A methionine sits in a loop just ahead of a helix, an oily side chain with an asparagine beside it and a glutamine close by. Around it lies the surface we are looking at today, part of MltG, an endolytic transglycosylase from Bacillaceae. Our binder is a nanobody. Every structure and every verdict on binding here is a computed prediction, with no affinity measurement behind it.

Here is the target: MFVKKGFVVTLPMEEAKKTVQPKDPDKDSMEKEASQKNPSIVTYTIKVKTDMTATEIADSLSKEKIIDDAAEFEAYMNDRDFSKKIQIGEFVVTNNMTYRQLANTLTH

And here is the starting nanobody: QVQLVESGGGLVQAGGSLRLSCAASGFIDSILQMAWYRQAPGKEREWVAAIIVEISETKYADSVKGRFTISRDNAKNTVYLQMNSLKPEDTAVYYCYVLSDDGYWGQGTQVTVSA

The two are predicted to dock like this:
Amino acid sequence: MFVKKGFVVTLPMEEAKKTVQPKDPDKDSMEKEASQKNPSIVTYTIKVKTDMTATEIADSLSKEKIIDDAAEFEAYMNDRDFSKKIQIGEFVVTNNMTYRQLANTLTH
Amino acid sequence: QVQLVESGGGLVQAGGSLRLSCAASGFIDSILQMAWYRQAPGKEREWVAAIIVEISETKYADSVKGRFTISRDNAKNTVYLQMNSLKPEDTAVYYCYVLSDDGYWGQGTQVTVSA
Repeated sequence: MFVKKGFVVTLPMEEAKKTVQPKDPDKDSMEKEASQKNPSIVTYTIKVKTDMTATEIADSLSKEKIIDDAAEFEAYMNDRDFSKKIQIGEFVVTNNMTYRQLANTLTH
Repeated sequence: QVQLVESGGGLVQAGGSLRLSCAASGFIDSILQMAWYRQAPGKEREWVAAIIVEISETKYADSVKGRFTISRDNAKNTVYLQMNSLKPEDTAVYYCYVLSDDGYWGQGTQVTVSA
């Protein structure tokens, strides 16, 4: 396992599910501790459509078990001006992402 | 400042193959996801393939399963998309995405599949 290398060839069995904490959460102190959800990584493809609000996106992420607290995530997006940058499209997200990582994925 | 640069795009006939490459200009620590997205003119951006690093799984959009393969090179900070059995509907600008603490997007490479 190579937790902090740049790029790694993905092999199905190479990851001895080693750790629950790939990185992080030190940055924006109130972020969800995404790395603690290791045992059952949930992957969801969120489809963001015209006129979806940060509220609706947060609700979707919570319903699909990507985040625990929709209101908290919505507040994070609003407080850091991510809500205005949400892109229409399809995005792959996982429950081990921090709020910052979710925001970056949705707002390019 | 890390930059992602895609290459390998071009014009190809339906049924053909292309291999896209995405190289980072520097080291990216603690990668969580590496992915390819695409966007055709007038359409929404859509993900194509992703590596979910923590569990070493690859995921594919239904429209490309069995035809496309995402992979990475441990030695060169490079992610690849092997595209086989290409169809006209695969025509798009393809973007590399690498998520670590921040998300990094490439500038895109054009793939055009002629009938």

We number straight along each chain, without an antibody numbering scheme. At the outset, the nanobody's framework and CDR2 lie against the target's strands, CDR1 meets the loop carrying target N96 and M97, and CDR3 runs along the helix from target R100 to T105. Each step changes the nanobody and is compared with the best design so far, which we call the reference.

We begin with S30Y+L99M, and it ranks worse. S30 in CDR1 has no steady contact, while L99 in CDR3 rests against target M97 and Q101. The variant cannot be placed with confidence, so we cannot tell whether the added ring or the more flexible methionine is responsible.

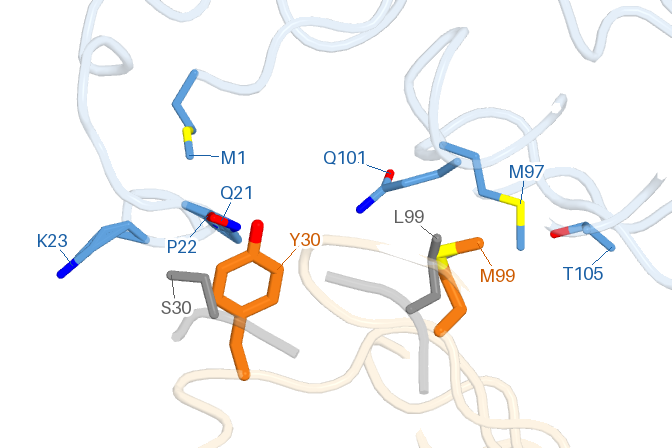
S30Y+L99M is shown with target M97, Q101 and T105, with old side chains in gray, new ones in orange and target residues in blue. Each close-up shows one of several predicted models, with close polar atoms joined by dashes; the text counts only contacts that most of the models share.

S56N+L99T is expected to hurt. S56 in CDR2 makes no lasting contact, and again no reliable pose emerges. Threonine is shorter and more polar than leucine, so it plausibly covers target M97 less well.

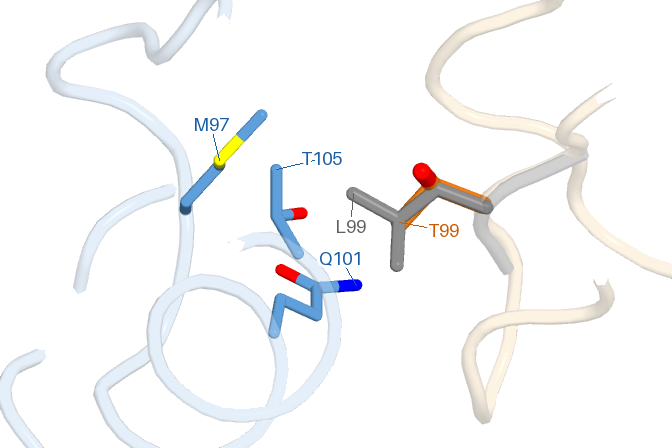
L99T is laid onto the earlier pose, beside target M97, Q101 and T105.

With D29E+L32R in CDR1, the ranking is about level. Position 29 stays out of steady contact. L32 lies against target N96 and M97; in a shifted pose, arginine gives up M97 and hydrogen-bonds to Q101 and the backbone of N96. Perhaps the new bonds just repay the lost packing. We keep the starting design.

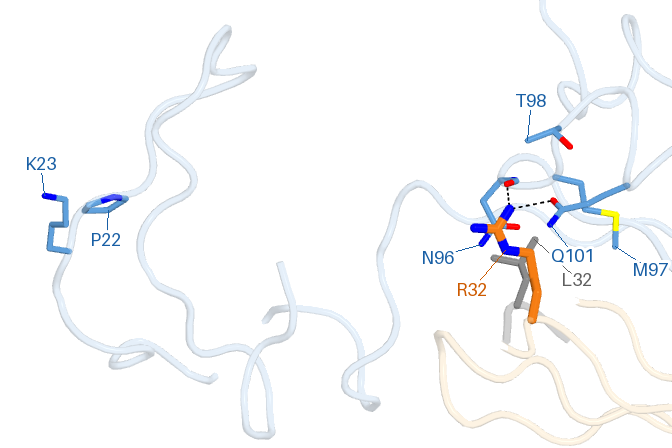
L32R appears with target N96, M97 and Q101.

Next comes I51Y+S56G, which leaves the ranking essentially unchanged. Neither CDR2 position holds a contact before or after, which may be why such different side chains are tolerated. The reference stands.

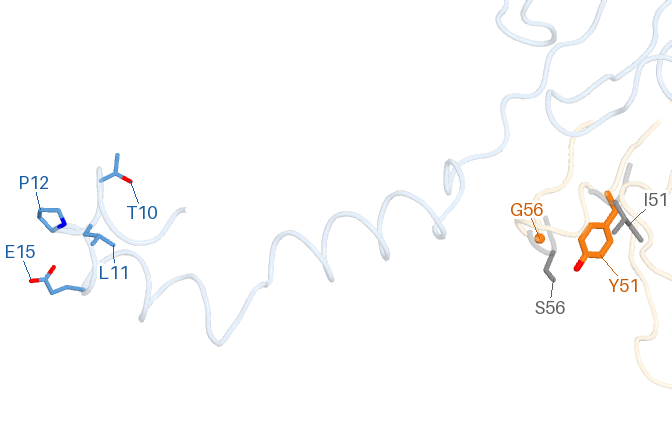
I51Y+S56G is drawn with target T10, L11, P12 and E15.

L99V+D102Y ranks worse. The pose moves, though valine still reaches target M97 and Q101. In CDR3, D102 loses its salt bridge to target R100, and the tyrosine settles against N104. Removing the arginine's charged partner is a likely cost, but the smaller valine may contribute.

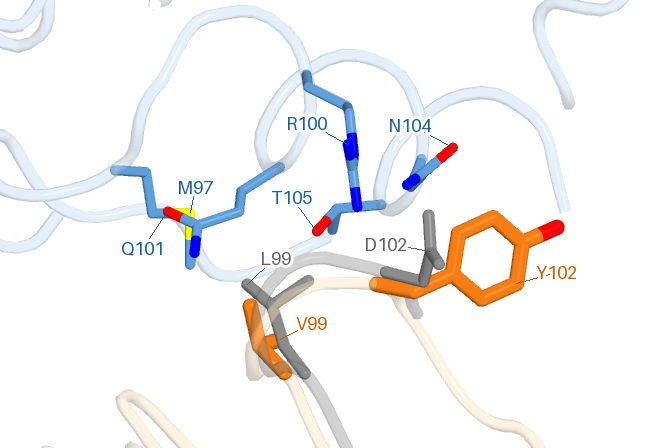
L99V+D102Y is shown with target M97, R100, Q101 and N104.

Now take D29G+L32N, which is expected to help. Position 29 still has no steady partner. Where leucine packed on target N96 and M97, asparagine hydrogen-bonds to N96 and leans on Q101. The pose adjusts, and the backbone of binder G103 gains a hydrogen bond to target N104. A short amide seems suited to this polar edge, although glycine could also be letting CDR1 relax. This becomes the reference.

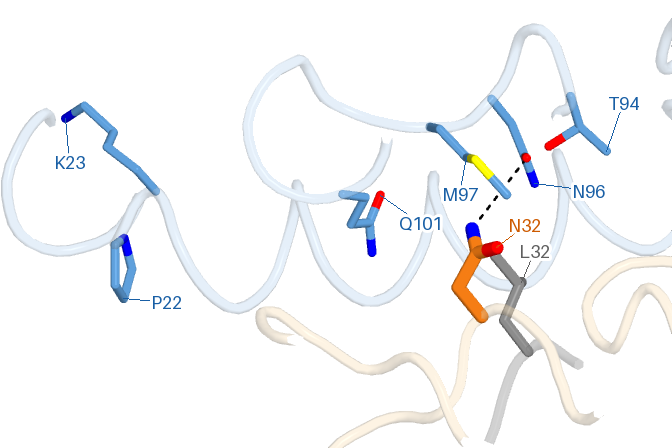
L32N appears among target N96, M97 and Q101.

From there, Q33E+I52T ranks worse. In CDR1, position 33 only grazes target V92 and M97 with either side chain. In CDR2, I52 packs against target T43 and T94, whereas threonine merely brushes T94. That lost packing may matter, as may a new charge near two nonpolar residues.

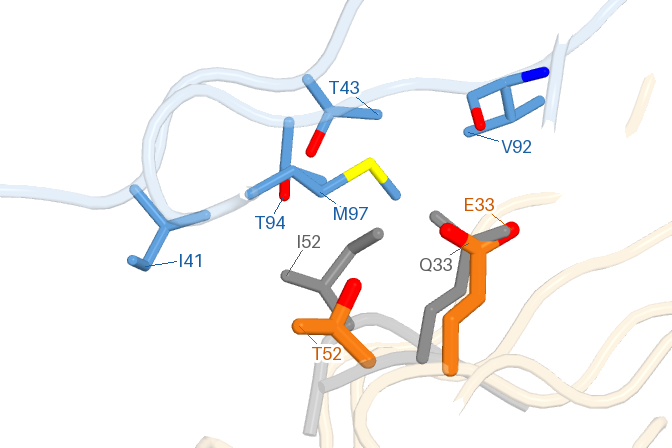
Q33E+I52T is shown with target T43, V92, T94 and M97.

I55V+L99M is expected to hurt a great deal. Both positions keep their partners: target I41 for 55 in CDR2, and M97 and Q101 for 99. Elsewhere, binder N32 and G103 lose their hydrogen bonds to target N96 and N104, while binder D102 picks one up with N104. A small difference in shape may be unsettling the neighbouring contacts.

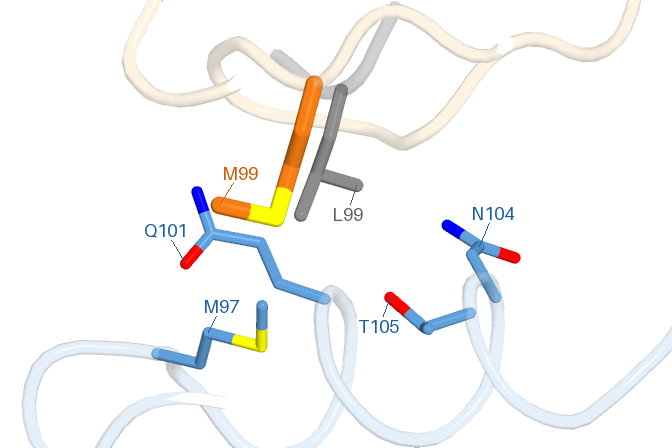
L99M is drawn with target M97, Q101 and N104.

For I52T+D102G, the ranking is far worse. The model finds no convincing pose. These changes remove the isoleucine lying on target T43 and T94 and the acid paired with R100, so they probably weaken two separate parts of the interface.

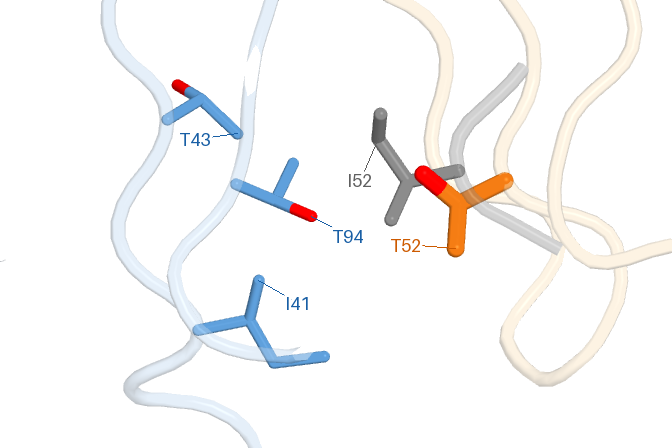
I52T is overlaid on the earlier pose, near target I41, T43 and T94.

L99I+S100D, both in CDR3, ranks much worse. Isoleucine keeps target Q101 but loses M97. Position 100 retains its backbone hydrogen bond to Q101. Binder D102 gains a bond to target N104, but G103 loses its own, and I52 comes off target T43. Isoleucine branches closer to the backbone than leucine, which may spoil the fit, though the added acid is also a suspect.

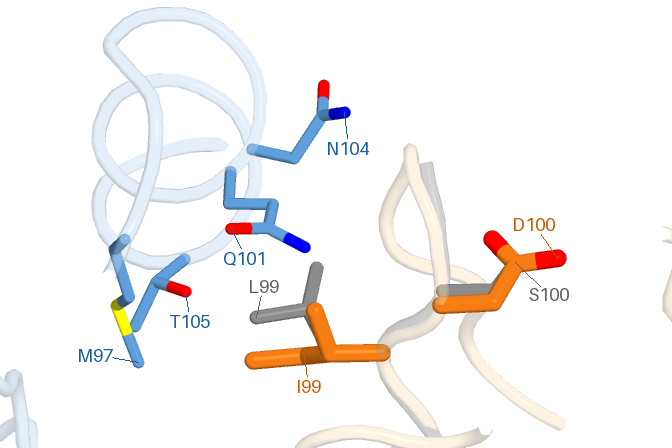
L99I+S100D appears beside target M97, Q101 and N104.

We turn to L99T+G103Q, and it is expected to hurt badly. No dependable pose remains. The leucine covering target M97 is gone, and so is the glycine whose backbone bonds to N104. Glycine can adopt bends that other residues resist, which may matter here.

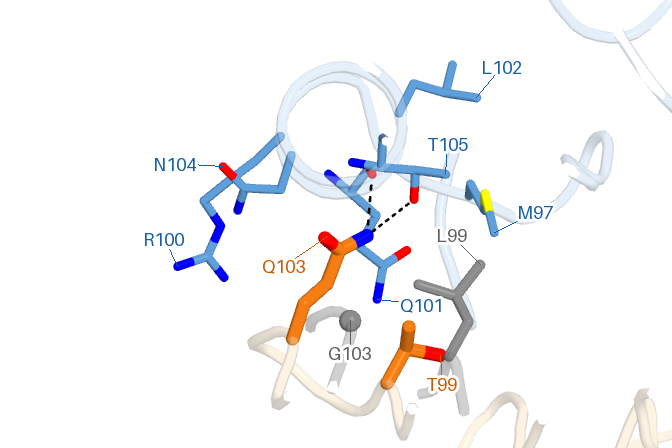
L99T+G103Q is shown with target M97, Q101 and N104.

Y97T+S100Y ranks far worse. In the reference, Y97 of CDR3 both packs on and hydrogen-bonds to target T105, and the backbone of S100 bonds to Q101. The variant's placement is uncertain. Threonine probably lacks the tyrosine's reach, and a ring at 100 could crowd the loop.

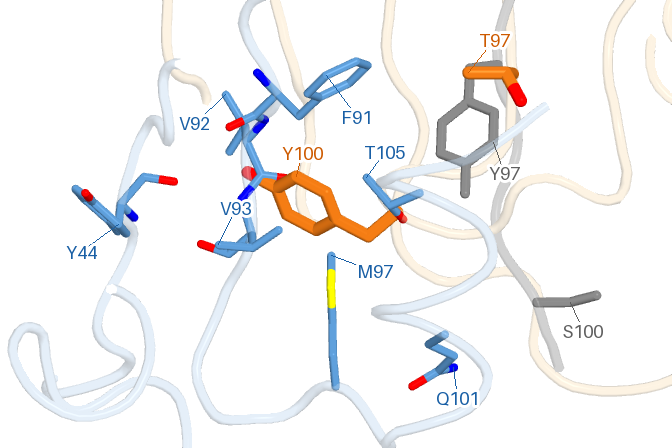
Y97T+S100Y is laid onto the earlier pose, with target M97, Q101 and T105.

What about N32F+G103S? It is expected to hurt. Phenylalanine lies on target N96 and Q101 but cannot make asparagine's hydrogen bond, and serine scarcely meets N104, to which glycine was bonded. As the pose shifts, binder Y37, E44 and I52 lose their packing on target F91, I88 and T43, respectively. The disturbance reaches well into the framework.

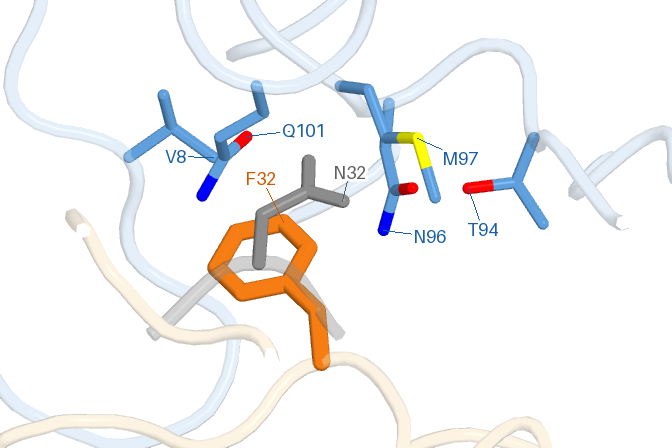
N32F is drawn with target N96, M97 and Q101.

The pair L99F+G103M ranks much worse. With no trustworthy pose, we can only infer why. Both side chains are bulkier, one where leucine meets target M97 and Q101, the other where glycine approaches N104. Keeping position 99 hydrophobic is not enough in this combination.

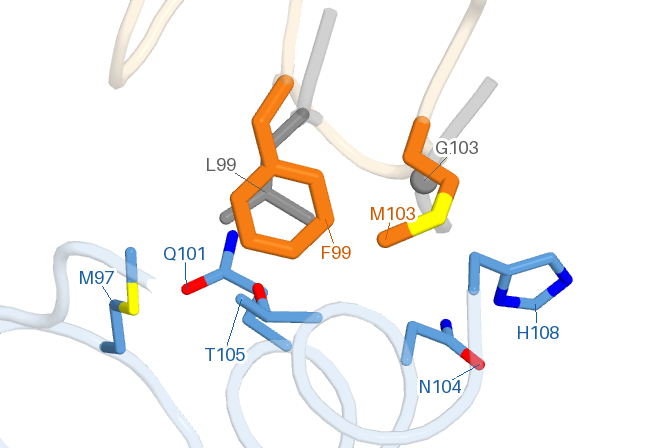
L99F+G103M appears with target M97, Q101, N104 and T105.

N32Q+D102E lengthens two side chains by one carbon each, and ranks worse. Glutamine hydrogen-bonds to target Q101 in place of N96. Glutamate keeps the salt bridge to R100 and adds packing against it, but binder G103 loses its bond to N104. Since the charge pair survives, the lost hydrogen bonds look the likelier cost.

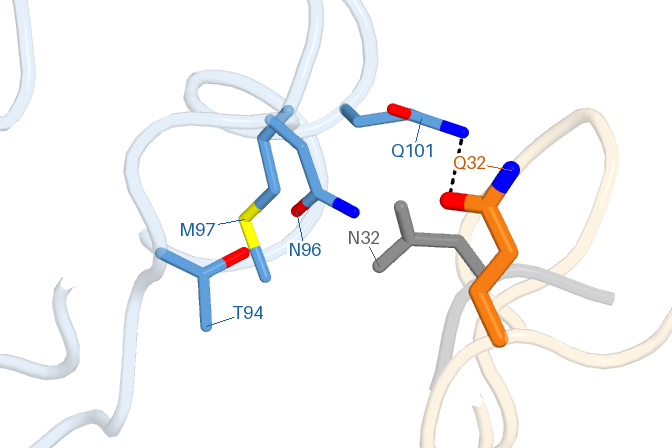
N32Q is shown beside target N96, M97 and Q101.

Y97F+L99K is expected to hurt severely. We get no clear pose to inspect. Phenylalanine lacks the hydroxyl that tyrosine offers target T105, and lysine brings a charge to the spot where leucine covers M97. Either could be costly.

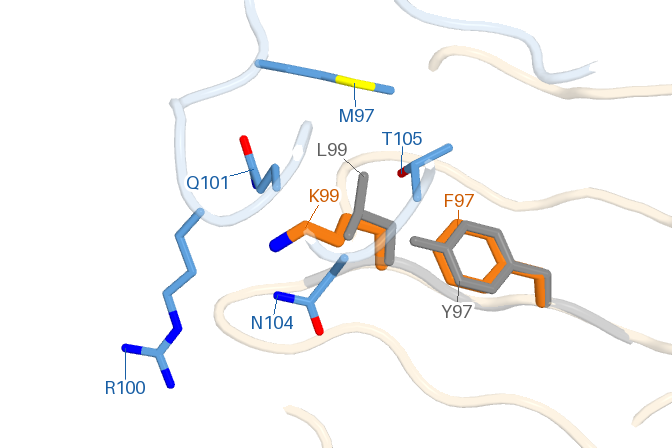
Y97F+L99K is overlaid on the earlier pose, with target M97, Q101 and T105.

Then I52V+D102E ranks better. Valine keeps isoleucine's packing on target T43 and T94, and in the shifted pose binder K59 gains contact with V92. Glutamate now lies against R100 without the earlier salt bridge. Valine has nearly threonine's shape, so its better showing hints that position 52 prefers a nonpolar group. D102E has also appeared in a pair that ranked worse, so its effect may depend on its company. We carry both changes forward.

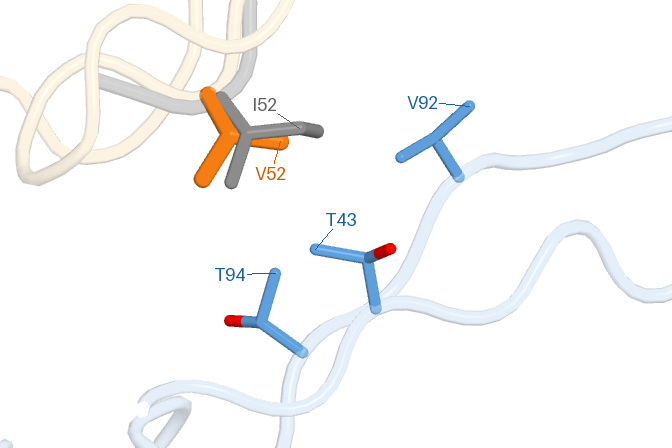
I52V is shown with target T43, V92 and T94, the old binder laid onto the new pose.

That gives us the best design overall, D29G+L32N+I52V+D102E. It ranks far better than the start, and its predicted interface is moderately confident.

Its sequence is: QVQLVESGGGLVQAGGSLRLSCAASGFIGSINQMAWYRQAPGKEREWVAAIVVEISETKYADSVKGRFTISRDNAKNTVYLQMNSLKPEDTAVYYCYVLSDEGYWGQGTQVTVSA

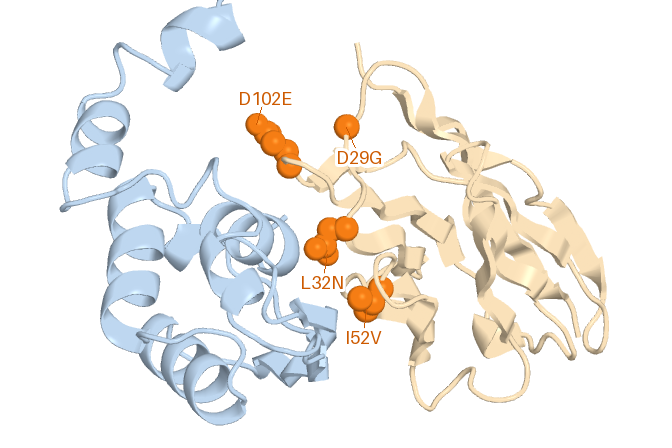
The whole final complex shows the target in pale blue and the binder in pale orange, with side chains that differ from the start as orange spheres.

So what does this target want? Every step pairs two changes, so our reading of any one position is an inference. Along the helix, the predictions favor leucine at binder position 99, against target M97 and Q101; every variant replacing it ranks worse, whether with a smaller, larger, differently shaped or charged residue. They also favor tyrosine at 97 for target T105, serine at 100 with its backbone bonded to Q101, an acidic side chain at 102 beside R100, and glycine at 103 with its backbone bonded to N104.

At the loop, they favor a short amide at binder position 32 to bond with target N96. Over the strands, they favor a compact nonpolar residue at 52 on target T43 and T94. Around these, the final model has binder Q33 bonding to the backbone of target V92, I55 on I41, and the framework aromatics Y37, W47 and W105 on target F91, V92 and H108, respectively. What the predictions suggest avoiding is threonine at 52, a ring or longer amide at 32, loss of the acid at 102, any side chain at 103, and replacement of Y97 or L99.